# Mutational analysis of an antibody Fv designed against a ribonuclease P protein

The target was the protein component of ribonuclease P from Bacteroidota, part of the enzyme that matures the 5′ ends of transfer RNAs.

Target sequence: MRETLPKSEILRSKNTIDLLFKSGTALEEKPIKLLYLLFENTTGIEVGFTVPKKCFKKAHQRNLLRRRMKESFRKNKKHILPHLLSKNIQLKIFFIYTSSQTTDYKTIEHKIIVLLQRLIKVV

Starting Fv: VH: QVQLQQSDAELVKPGASVKISCKASGYDFTIFGTHWAKQKPEQGLEWIGYINLAIGQIKYNEKFKGKATLTADKSSSTAYMQLNSLTSEDSAVYFCKRSLGDHWGQGTTLTVSS VL: DIQMTQSPASLSVSVGETVTITCRASENIKDKLAWYQQKQGKSPQLLVYAADNLEDGVPSRFSGSGSGTQYSLKINSLQSEDFGSYYCQHNGNFPYTFGGGTRLEIK

The predicted pose of the binder on its target:
């Protein structure tokens, strides 16, 4: 399983991002919230990451946390992708940092792993 | 847990329309779509179509376009299938099914009798 | 559209025997095939998804196999509760299509 995050896995559609925030289902493992939408008859995953300005005013702090979430997902997507393929489904997801305090990489990775495990159980 | 409760059996005259309901509980109706299938005793199962309002997707088997119309109501967590211009060929058991997993309604028997 | 040819249409067997039901797809369906069991008067129940993955709670005497256009459901050591109808379904892309069914009867 590749540990890269290719362009095809990066969520870019403004309409899909808007739909995720309006209609997406939420799972939460503080300090991280996951929104998702499920599609049939295609497979794979598209992912986005955000750290709201209201949580951190300095861009370098937001970029650090965004990169930690992105790296955590890149390393751990192998745990969900075979499940999506066998079920013939696609997920479009967005990770949102929801705390005003920084969190180390190991904690972020653990929370993302748990969120991915919870996703597997519901889809 | 996950349940799909379909409306009661219908006895209708040719040329009429009927609307079969499929009420969902135990899951987020907006995440998962709903499939519909027809079963005649001698002809097995046929897939009719699929609706998922969260992603704006409605798909039909070409055989059922114009015959079946799929809708859904998010507030009541209910999917609907309307069948129009009924003939004796429409007499069957109709099932709804949640997308993914093994979650079926109990079936709705439609009898079209002249 | 993908057509599914299922055989046999019916089969009479005794408890304890081994049964194999087959489905042939009109084109390569890349293992996007499910097997369902249906008891009289009930809705279908999933046995196997993605050709060879046993659904949770299904007894291990059931197994799916095959690839490409040829798929099989095998029931080892048939039990009395296994009598009923069996259907394969292609579900890789719309429209989904079912096989014609196999009625499994006690001899």
């Amino acid at each position: 399983m590749r540990e890269t995050l290719p362009k095809s896995e990066i969520l870019r559609s403004k309409n899909t991002i808007d739909l995720l925030f309006k209609s997406g289902t939420a799972l939460e493992e503080k300090p991280i919230k996951l929104l998702y939408l499920l599609f049939e008859n295609t497979t794979g995953i598209e992912v986005g990451f955000t750290v709201p300005k209201k949580c951190f005013k300095k861009a370098h702090q937001r970029n650090l946390l965004r990169r930690r979430m992105k790296e955590s997902f890149r390393k751990n997507k192998k745990h969900i992708l075979p499940h999506l393929l066998s079920k013939n489904i696609q997920l479009k997801i967005f990770f949102i940092y929801t705390s005003s305090q920084t969190t180390d990489y190991k904690t972020i990775e653990h929370k993302i792993i748990v969120l991915l495990q919870r996703l597997i159980k519901v889809v | 847990q996950v349940q799909l409760q379909q409306s009661d059996a219908e006895l209708v005259k040719p040329g009429a329309s009927v609307k079969i309901s499929c009420k969902a509980s135990g899951y987020d109706f907006t995440i998962f779509g709903t499939h519909w299938a027809k079963q005649k005793p001698e002809q097995g199962l046929e897939w009719i179509g699929y609706i998922n309002l969260a992603i704006g997707q409605i798909k039909y088997n070409e055989k059922f376009k114009g015959k079946a119309t799929l809708t859904a109501d998010k507030s009541s967590s209910t999917a609907y299938m309307q069948l129009n211009s009924l003939t004796s060929e429409d007499s069957a058991v109709y099932f709804c099914k949640r997308s993914l997993g093994d979650h079926w309604g109990q079936g709705t028997t439609l009898t079209v009798s002249s | 559209d993908i057509q599914m040819t299922q055989s046999p249409a019916s089969l009479s067997v005794s408890v304890g025997e081994t049964v194999t039901i087959t489905c042939r797809a009109s084109e390569n369906i890349k293992d996007k095939l499910a097997w369902y069991q249906q008891k009289q008067g009930k809705s279908p129940q999933l046995l196997v998804y993605a050709a060879d993955n046993l659904e949770d709670g299904v007894p291990s005497r059931f197994s799916g196999s095959g690839s490409g256009t040829q798929y099989s459901l095998k029931i080892n050591s048939l039990q009395s509760e296994d009598f009923g109808s069996y259907y394969c379904q292609h579900n890789g892309n719309f429209p989904y299509t079912f096989g014609g069914g196999t009625r499994l009867e006690i001899k």

The site comprised strand residues T25 and Y36 to F39, loop residues E40, N41, N88, I89 and V123, and helical residues L19, S23, S86, K87 and V122. Target residues carry no prefix, whereas H: and L: mark the binder's heavy and light chains, each numbered sequentially.

All structures and outcomes came from computational prediction, and binding was never measured. Each candidate was made from, and compared with, the best design so far, called the baseline.

## 1. H:Q57E and L:Y96R

The candidate combining H:Q57E and L:Y96R ranked higher than the starting design and became the baseline. In CDR-L3, the tyrosine had only grazed E40 and N41, whereas the arginine formed a salt bridge with E40 and a hydrogen bond to its backbone. H:S99 also gained a hydrogen bond to E40, although L:G92 lost its backbone bond to N88. Neither residue at H:57, in CDR-H2, made a stable contact. Charge pairing was thus the likelier explanation, but the mutations were not tested separately.

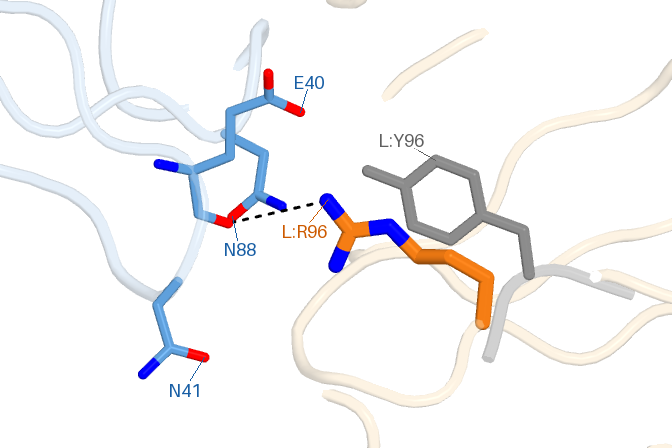
L:Y96R beside E40, N41 and N88, with the old side chain in gray, the new one in orange and target residues in blue. In every panel, a dashed line is a polar contact in that particular model; only those that persist from model to model count as bonds in the text.

## 2. L:F94R

L:F94R was predicted to be strongly deleterious and was discarded. The CDR-L3 phenylalanine had rested against N41, and with arginine there the Fv could not be placed reliably. A flexible, charged side chain may have been a poor substitute for the flat ring.

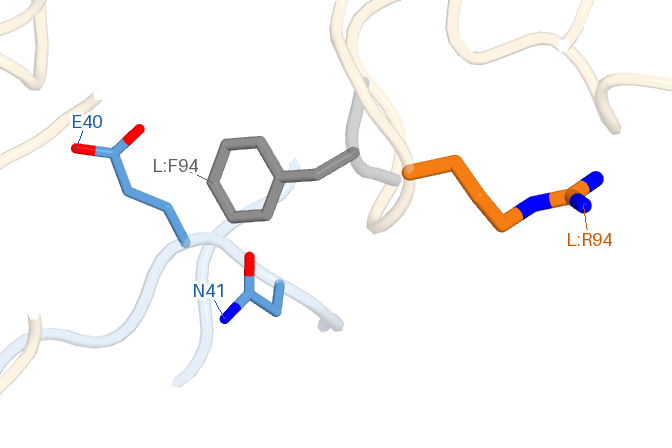
L:F94R with target residues E40 and N41.

## 3. L:A50I and L:F94M

With L:A50I and L:F94M, the candidate ranked far lower, and the baseline stood. L:A50 in CDR-L2 had packed against S86, and L:F94 against N41, but the mutant yielded no dependable binding geometry. Crowding by isoleucine, loss of the aromatic ring, or both could have been responsible.

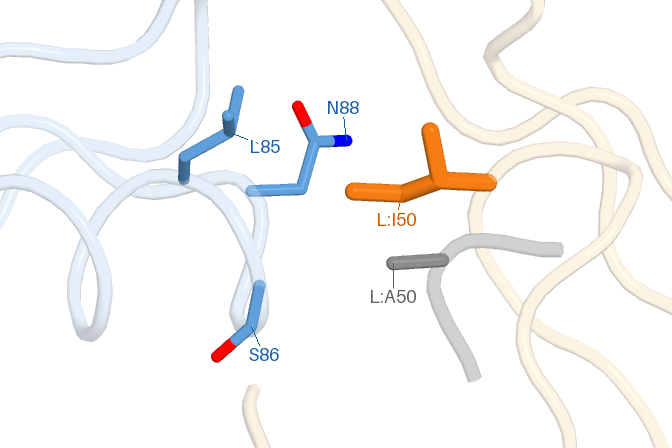
L:A50I near target residues L85, S86 and N88.

## 4. L:K32T and L:Y49A

The predicted effect of L:K32T with L:Y49A was negative, so neither was kept. The CDR-L1 lysine had hydrogen-bonded to the L85 backbone, and the framework tyrosine had covered S86 and K87. Shorter side chains plausibly could not reach this segment, although the new complex was too uncertain to show it.

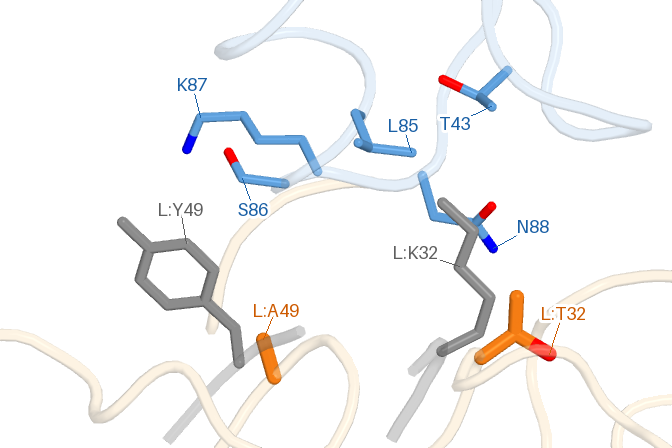
L:K32T and L:Y49A with target residues T43 and L85 to N88.

## 5. L:N91D

L:N91D was predicted to be neutral and was not adopted. Both residues at this CDR-L3 position bonded to N88 through their backbone, a contact that needs no particular side chain.

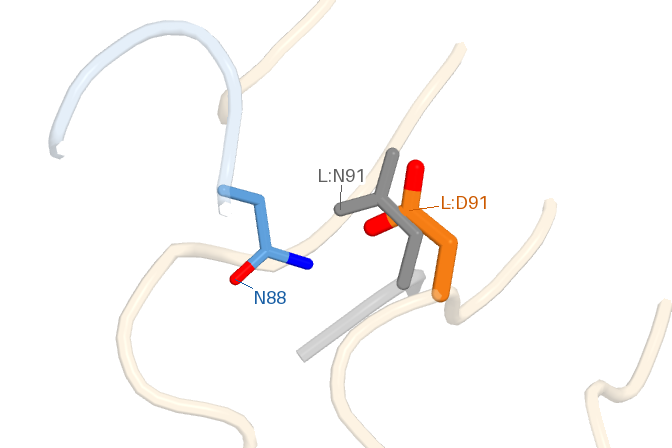
L:N91D beside target residue N88.

## 6. H:H35I and L:N93D

H:H35I with L:N93D ranked about level with the baseline, which was retained. Isoleucine removed the CDR-H1 histidine's hydrogen bond to E40, and the CDR-L3 aspartate lost a marginal contact with N41. Meanwhile, H:L100 exchanged packing against E40 for K87 and V123. The histidine's bond therefore appeared either dispensable or compensated.

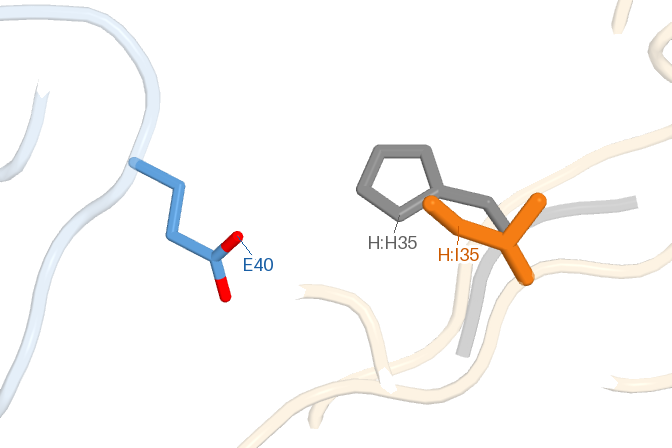
H:H35I beside target residue E40.

## 7. H:Y50P and L:N93D

The pairing of H:Y50P and L:N93D was far inferior by the score and was dropped. The CDR-H2 tyrosine had both packed against and hydrogen-bonded to E40, while L:N93 had only brushed N41. No reliable complex emerged for the mutant. Since L:N93D had been tolerated in candidate 6, the likelier cause was proline, which removes the ring and hydroxyl and constrains the backbone.

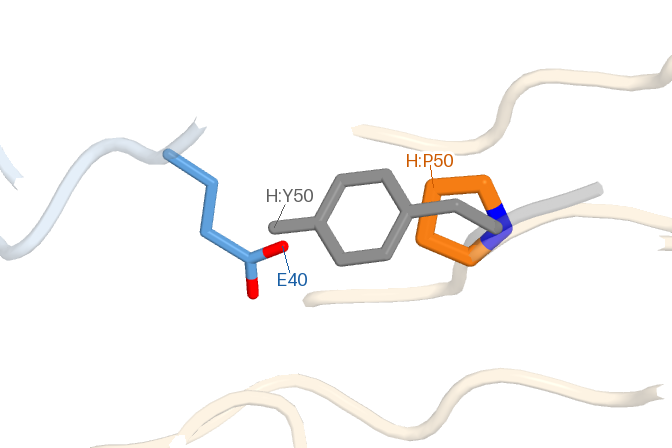
H:Y50P with target residue E40.

## 8. L:E55D

With L:E55D, the modelled interface deteriorated, so the CDR-L2 glutamate stayed. It had just reached K87, whereas the shorter aspartate made no persistent contact. A more distant negative charge may have complemented the lysine less well. H:L100 also shifted from E40 to K87 and V123, but that shift had accompanied a neutral result in candidate 6.

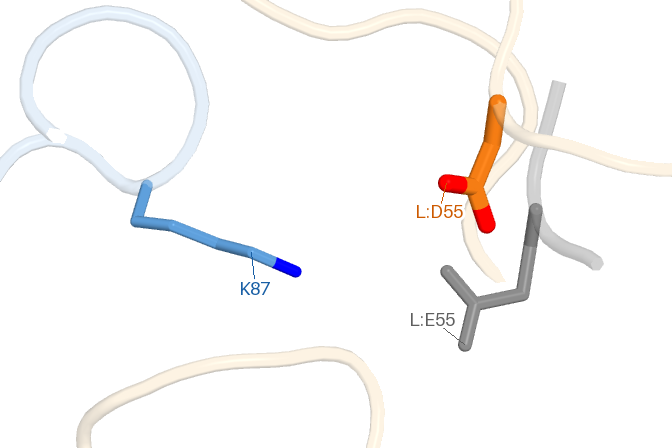
L:E55D near target residue K87.

## 9. H:I55F

H:I55F ranked much lower and was set aside. The CDR-H2 isoleucine had lain against the hydrophobic strand residues L37 and F39, and its replacement left the Fv without a trustworthy placement. Because phenylalanine is also hydrophobic, size or shape was the probable problem.

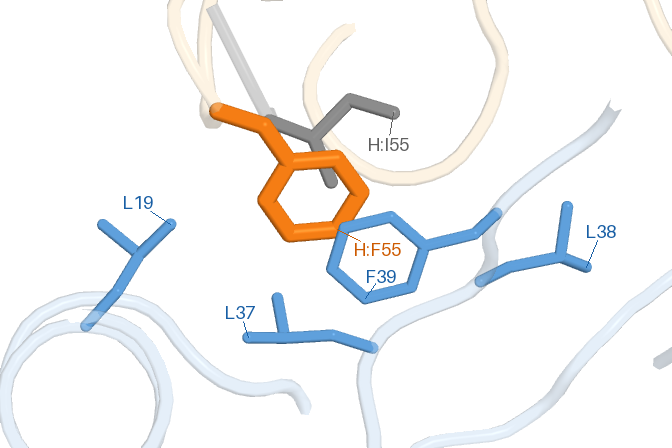
H:I55F with target residues L19, L37, L38 and F39.

## 10. H:I31T

With H:I31T, the modelled interface improved greatly, and this candidate became the baseline. The CDR-H1 isoleucine had packed against L38. Threonine instead hydrogen-bonded to T25 and packed against Y36, while H:L100 lost its contact with E40. Threonine keeps a branched shape but is smaller and carries a hydroxyl, a combination that apparently suited this partly polar strand surface.

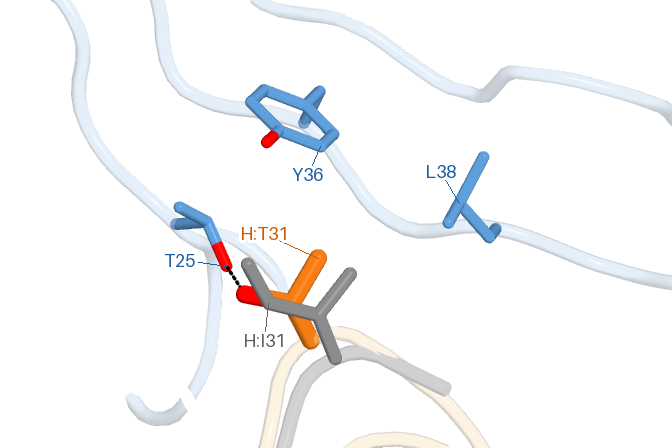
H:I31T with target residues T25, Y36 and L38.

## 11. H:F32I and H:Y50S

Together, H:F32I and H:Y50S were predicted to be deleterious and were not carried forward. In CDR-H1, isoleucine preserved the phenylalanine's packing against L38, but serine lost both of the tyrosine's interactions with E40. H:T31 also lost T25 and Y36, and H:L100 lost L38. New contacts elsewhere with T43, L85 and K87 apparently did not compensate, and the share due to each mutation remained unresolved.

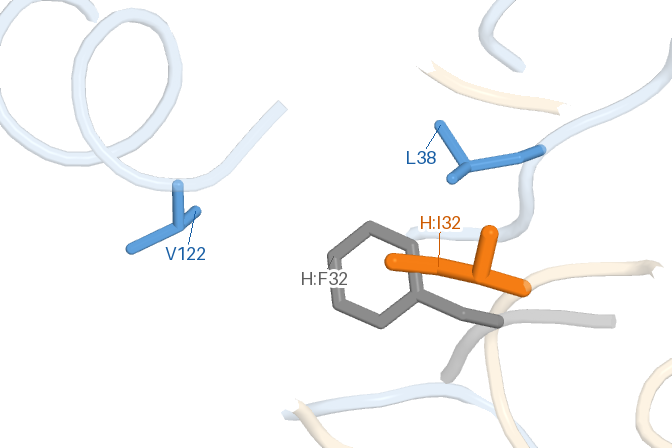
H:F32I near target residues L38 and V122.

## 12. H:T31N

The predicted effect of H:T31N was strongly negative, and threonine was retained. Asparagine kept the T25 hydrogen bond and Y36 packing, adding a bond to the Y36 backbone and packing against T25 and L37. H:D28 also engaged T25, while H:I55 lost L37. The larger amide may have disturbed the neighboring fit, but the contacts, mostly gains, did not explain so large a decline.

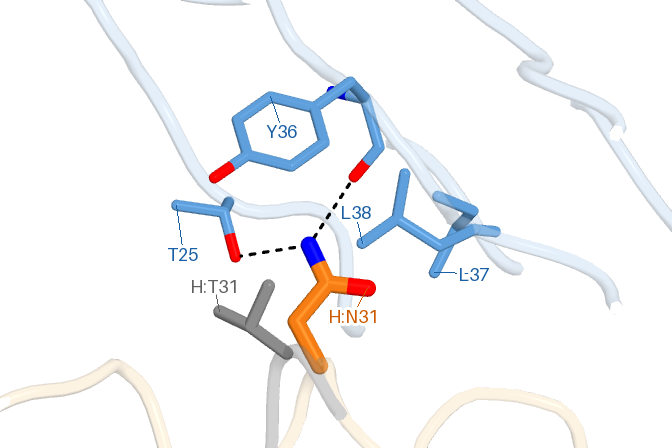
H:T31N with target residues T25, Y36, L37 and L38.

## 13. L:N91D and L:G92N

L:N91D with L:G92N was superior by the score, and both entered the baseline. The aspartate kept the backbone bond to N88 and added a side-chain hydrogen bond and packing there. The glycine had skimmed N41 and N88, whereas L:N92 made no lasting contact. Nearby, L:F94 gained packing against E40. Since L:N91D alone had been neutral on an earlier baseline, replacing the flexible glycine may have helped position CDR-L3, although L:G92N was never tested alone.

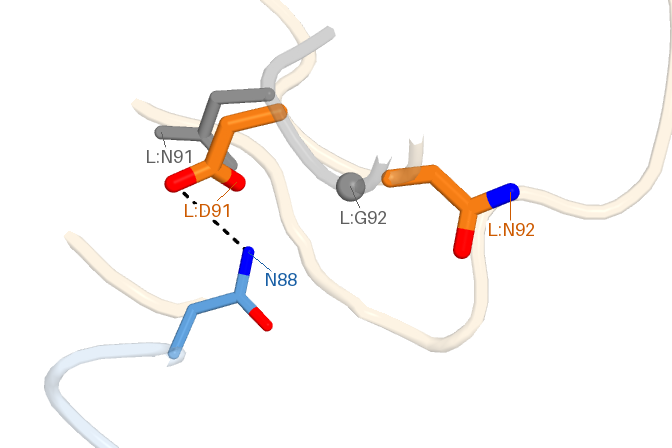
L:N91D and L:G92N beside target residue N88.

## 14. L:N93K and L:F94W

L:N93K with L:F94W was predicted to be neutral, leaving the baseline in place. Tryptophan packed against E40 and N41 as phenylalanine had, suggesting that either aromatic ring could serve. Position L:93, previously without a stable contact, gained a backbone bond to N41. H:S99 and H:L100 added contacts with E40, and L:R96 traded its bond to the E40 backbone for one to N41.

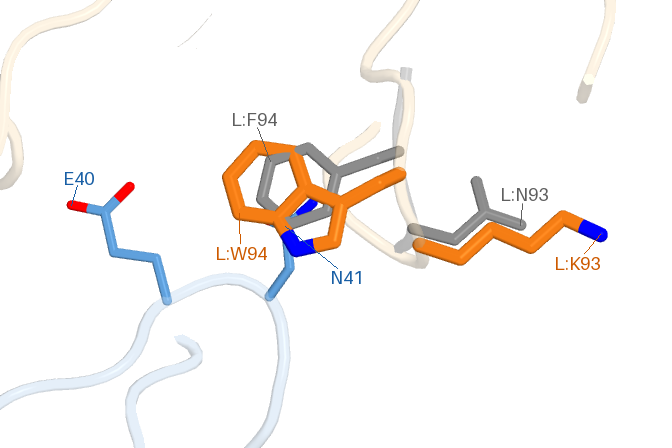
L:N93K and L:F94W with target residues E40 and N41.

## 15. L:N53L and L:F94W

The candidate carrying L:N53L and L:F94W ranked about the same as the baseline and was not adopted. In CDR-L2, asparagine and leucine alike made only glancing contact with S86. Tryptophan retained packing against E40 and hydrogen-bonded to N41 instead of packing there, again consistent with tolerance of a larger ring.

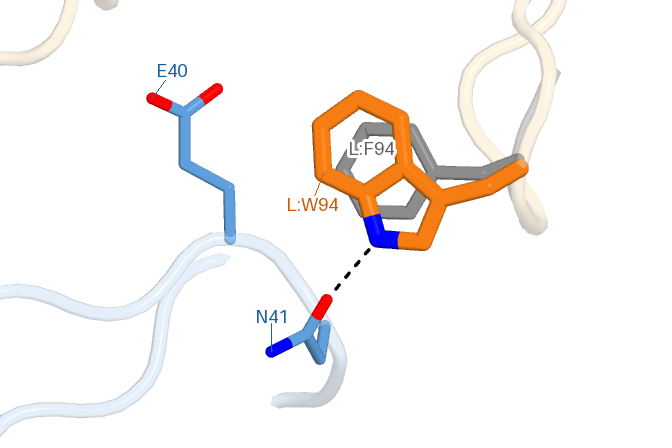
L:F94W beside target residues E40 and N41.

## 16. H:E57H and L:D91I

After H:E57H and L:D91I, the modelled interface deteriorated, and both were discarded. In this baseline H:E57 hydrogen-bonded to N41, whereas histidine packed against F39. Isoleucine at L:91 kept only the backbone bond to N88. L:F94 also lost E40, and L:R96 switched from the E40 backbone to N41. Losing side-chain bonds to the two target asparagines was a plausible cause, though neither mutation was isolated.

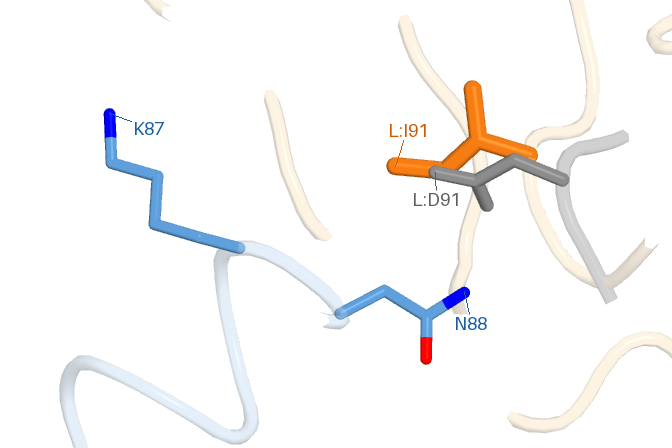
L:D91I with target residues K87 and N88.

## 17. H:L100V

H:L100V left the ranking essentially unchanged and was not kept. The CDR-H3 leucine had contacted L38, I89 and V123, and the shorter valine lost only I89. Covering the rest of this hydrophobic patch appeared sufficient.

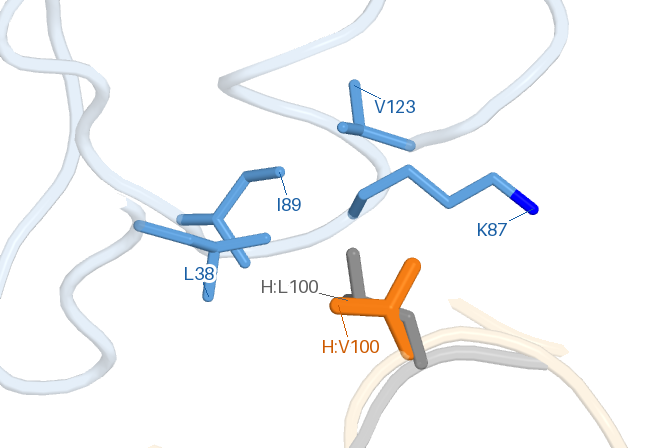
H:L100V with target residues L38, K87, I89 and V123.

## Final design

Candidate 13 was the best overall and ranked far higher than the starting Fv, with a confidently predicted interface. It carried H:I31T, H:Q57E, L:N91D, L:G92N and L:Y96R.

Final Fv: VH: QVQLQQSDAELVKPGASVKISCKASGYDFTTFGTHWAKQKPEQGLEWIGYINLAIGEIKYNEKFKGKATLTADKSSSTAYMQLNSLTSEDSAVYFCKRSLGDHWGQGTTLTVSS VL: DIQMTQSPASLSVSVGETVTITCRASENIKDKLAWYQQKQGKSPQLLVYAADNLEDGVPSRFSGSGSGTQYSLKINSLQSEDFGSYYCQHDNNFPRTFGGGTRLEIK

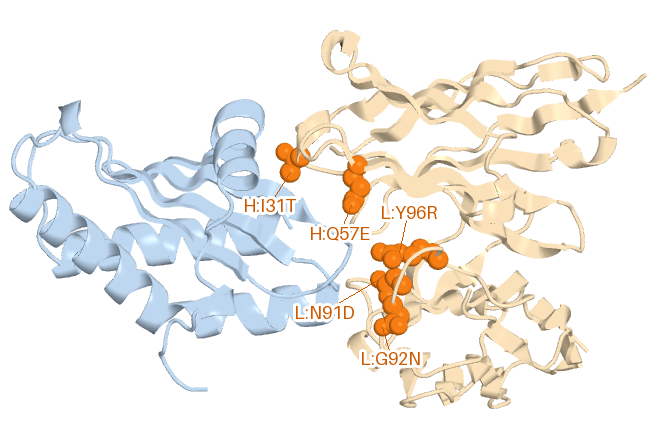
The final complex, with the target in pale blue, the binder in pale orange and side chains that differ from the start as orange spheres.

## What the predictions favored

Along the target's strands, the predictions favored closely sized side chains. The clearest case was threonine at H:31, bonding to T25 and packing against Y36. Isoleucine suited H:55 against L37 and F39, and either leucine or valine served at H:100 against L38 and V123. H:F32 also packed against L38, and H:N52 bonded to its backbone.

At the loops, the favored designs combined polar partners with aromatic packing. E40 was surrounded by H:Y50, H:S99, H:H35, arginine at L:96 and phenylalanine or tryptophan at L:94, while H:E57 bonded to N41. L:D91 and L:K32 engaged N88, beside the packing of L:Y49 and L:A50 around S86. The gains involving H:57, L:91, L:92 and L:96 arose only from paired mutations.

Single mutations argued against asparagine at H:31, phenylalanine at H:55, arginine at L:94 and aspartate at L:55. Paired mutations cautioned, less directly, against removing the H:Y50 ring, shortening L:K32 and L:Y49, enlarging L:A50, or replacing the acidic H:E57 and L:D91. Additional contacts alone did not reliably improve the predicted interface.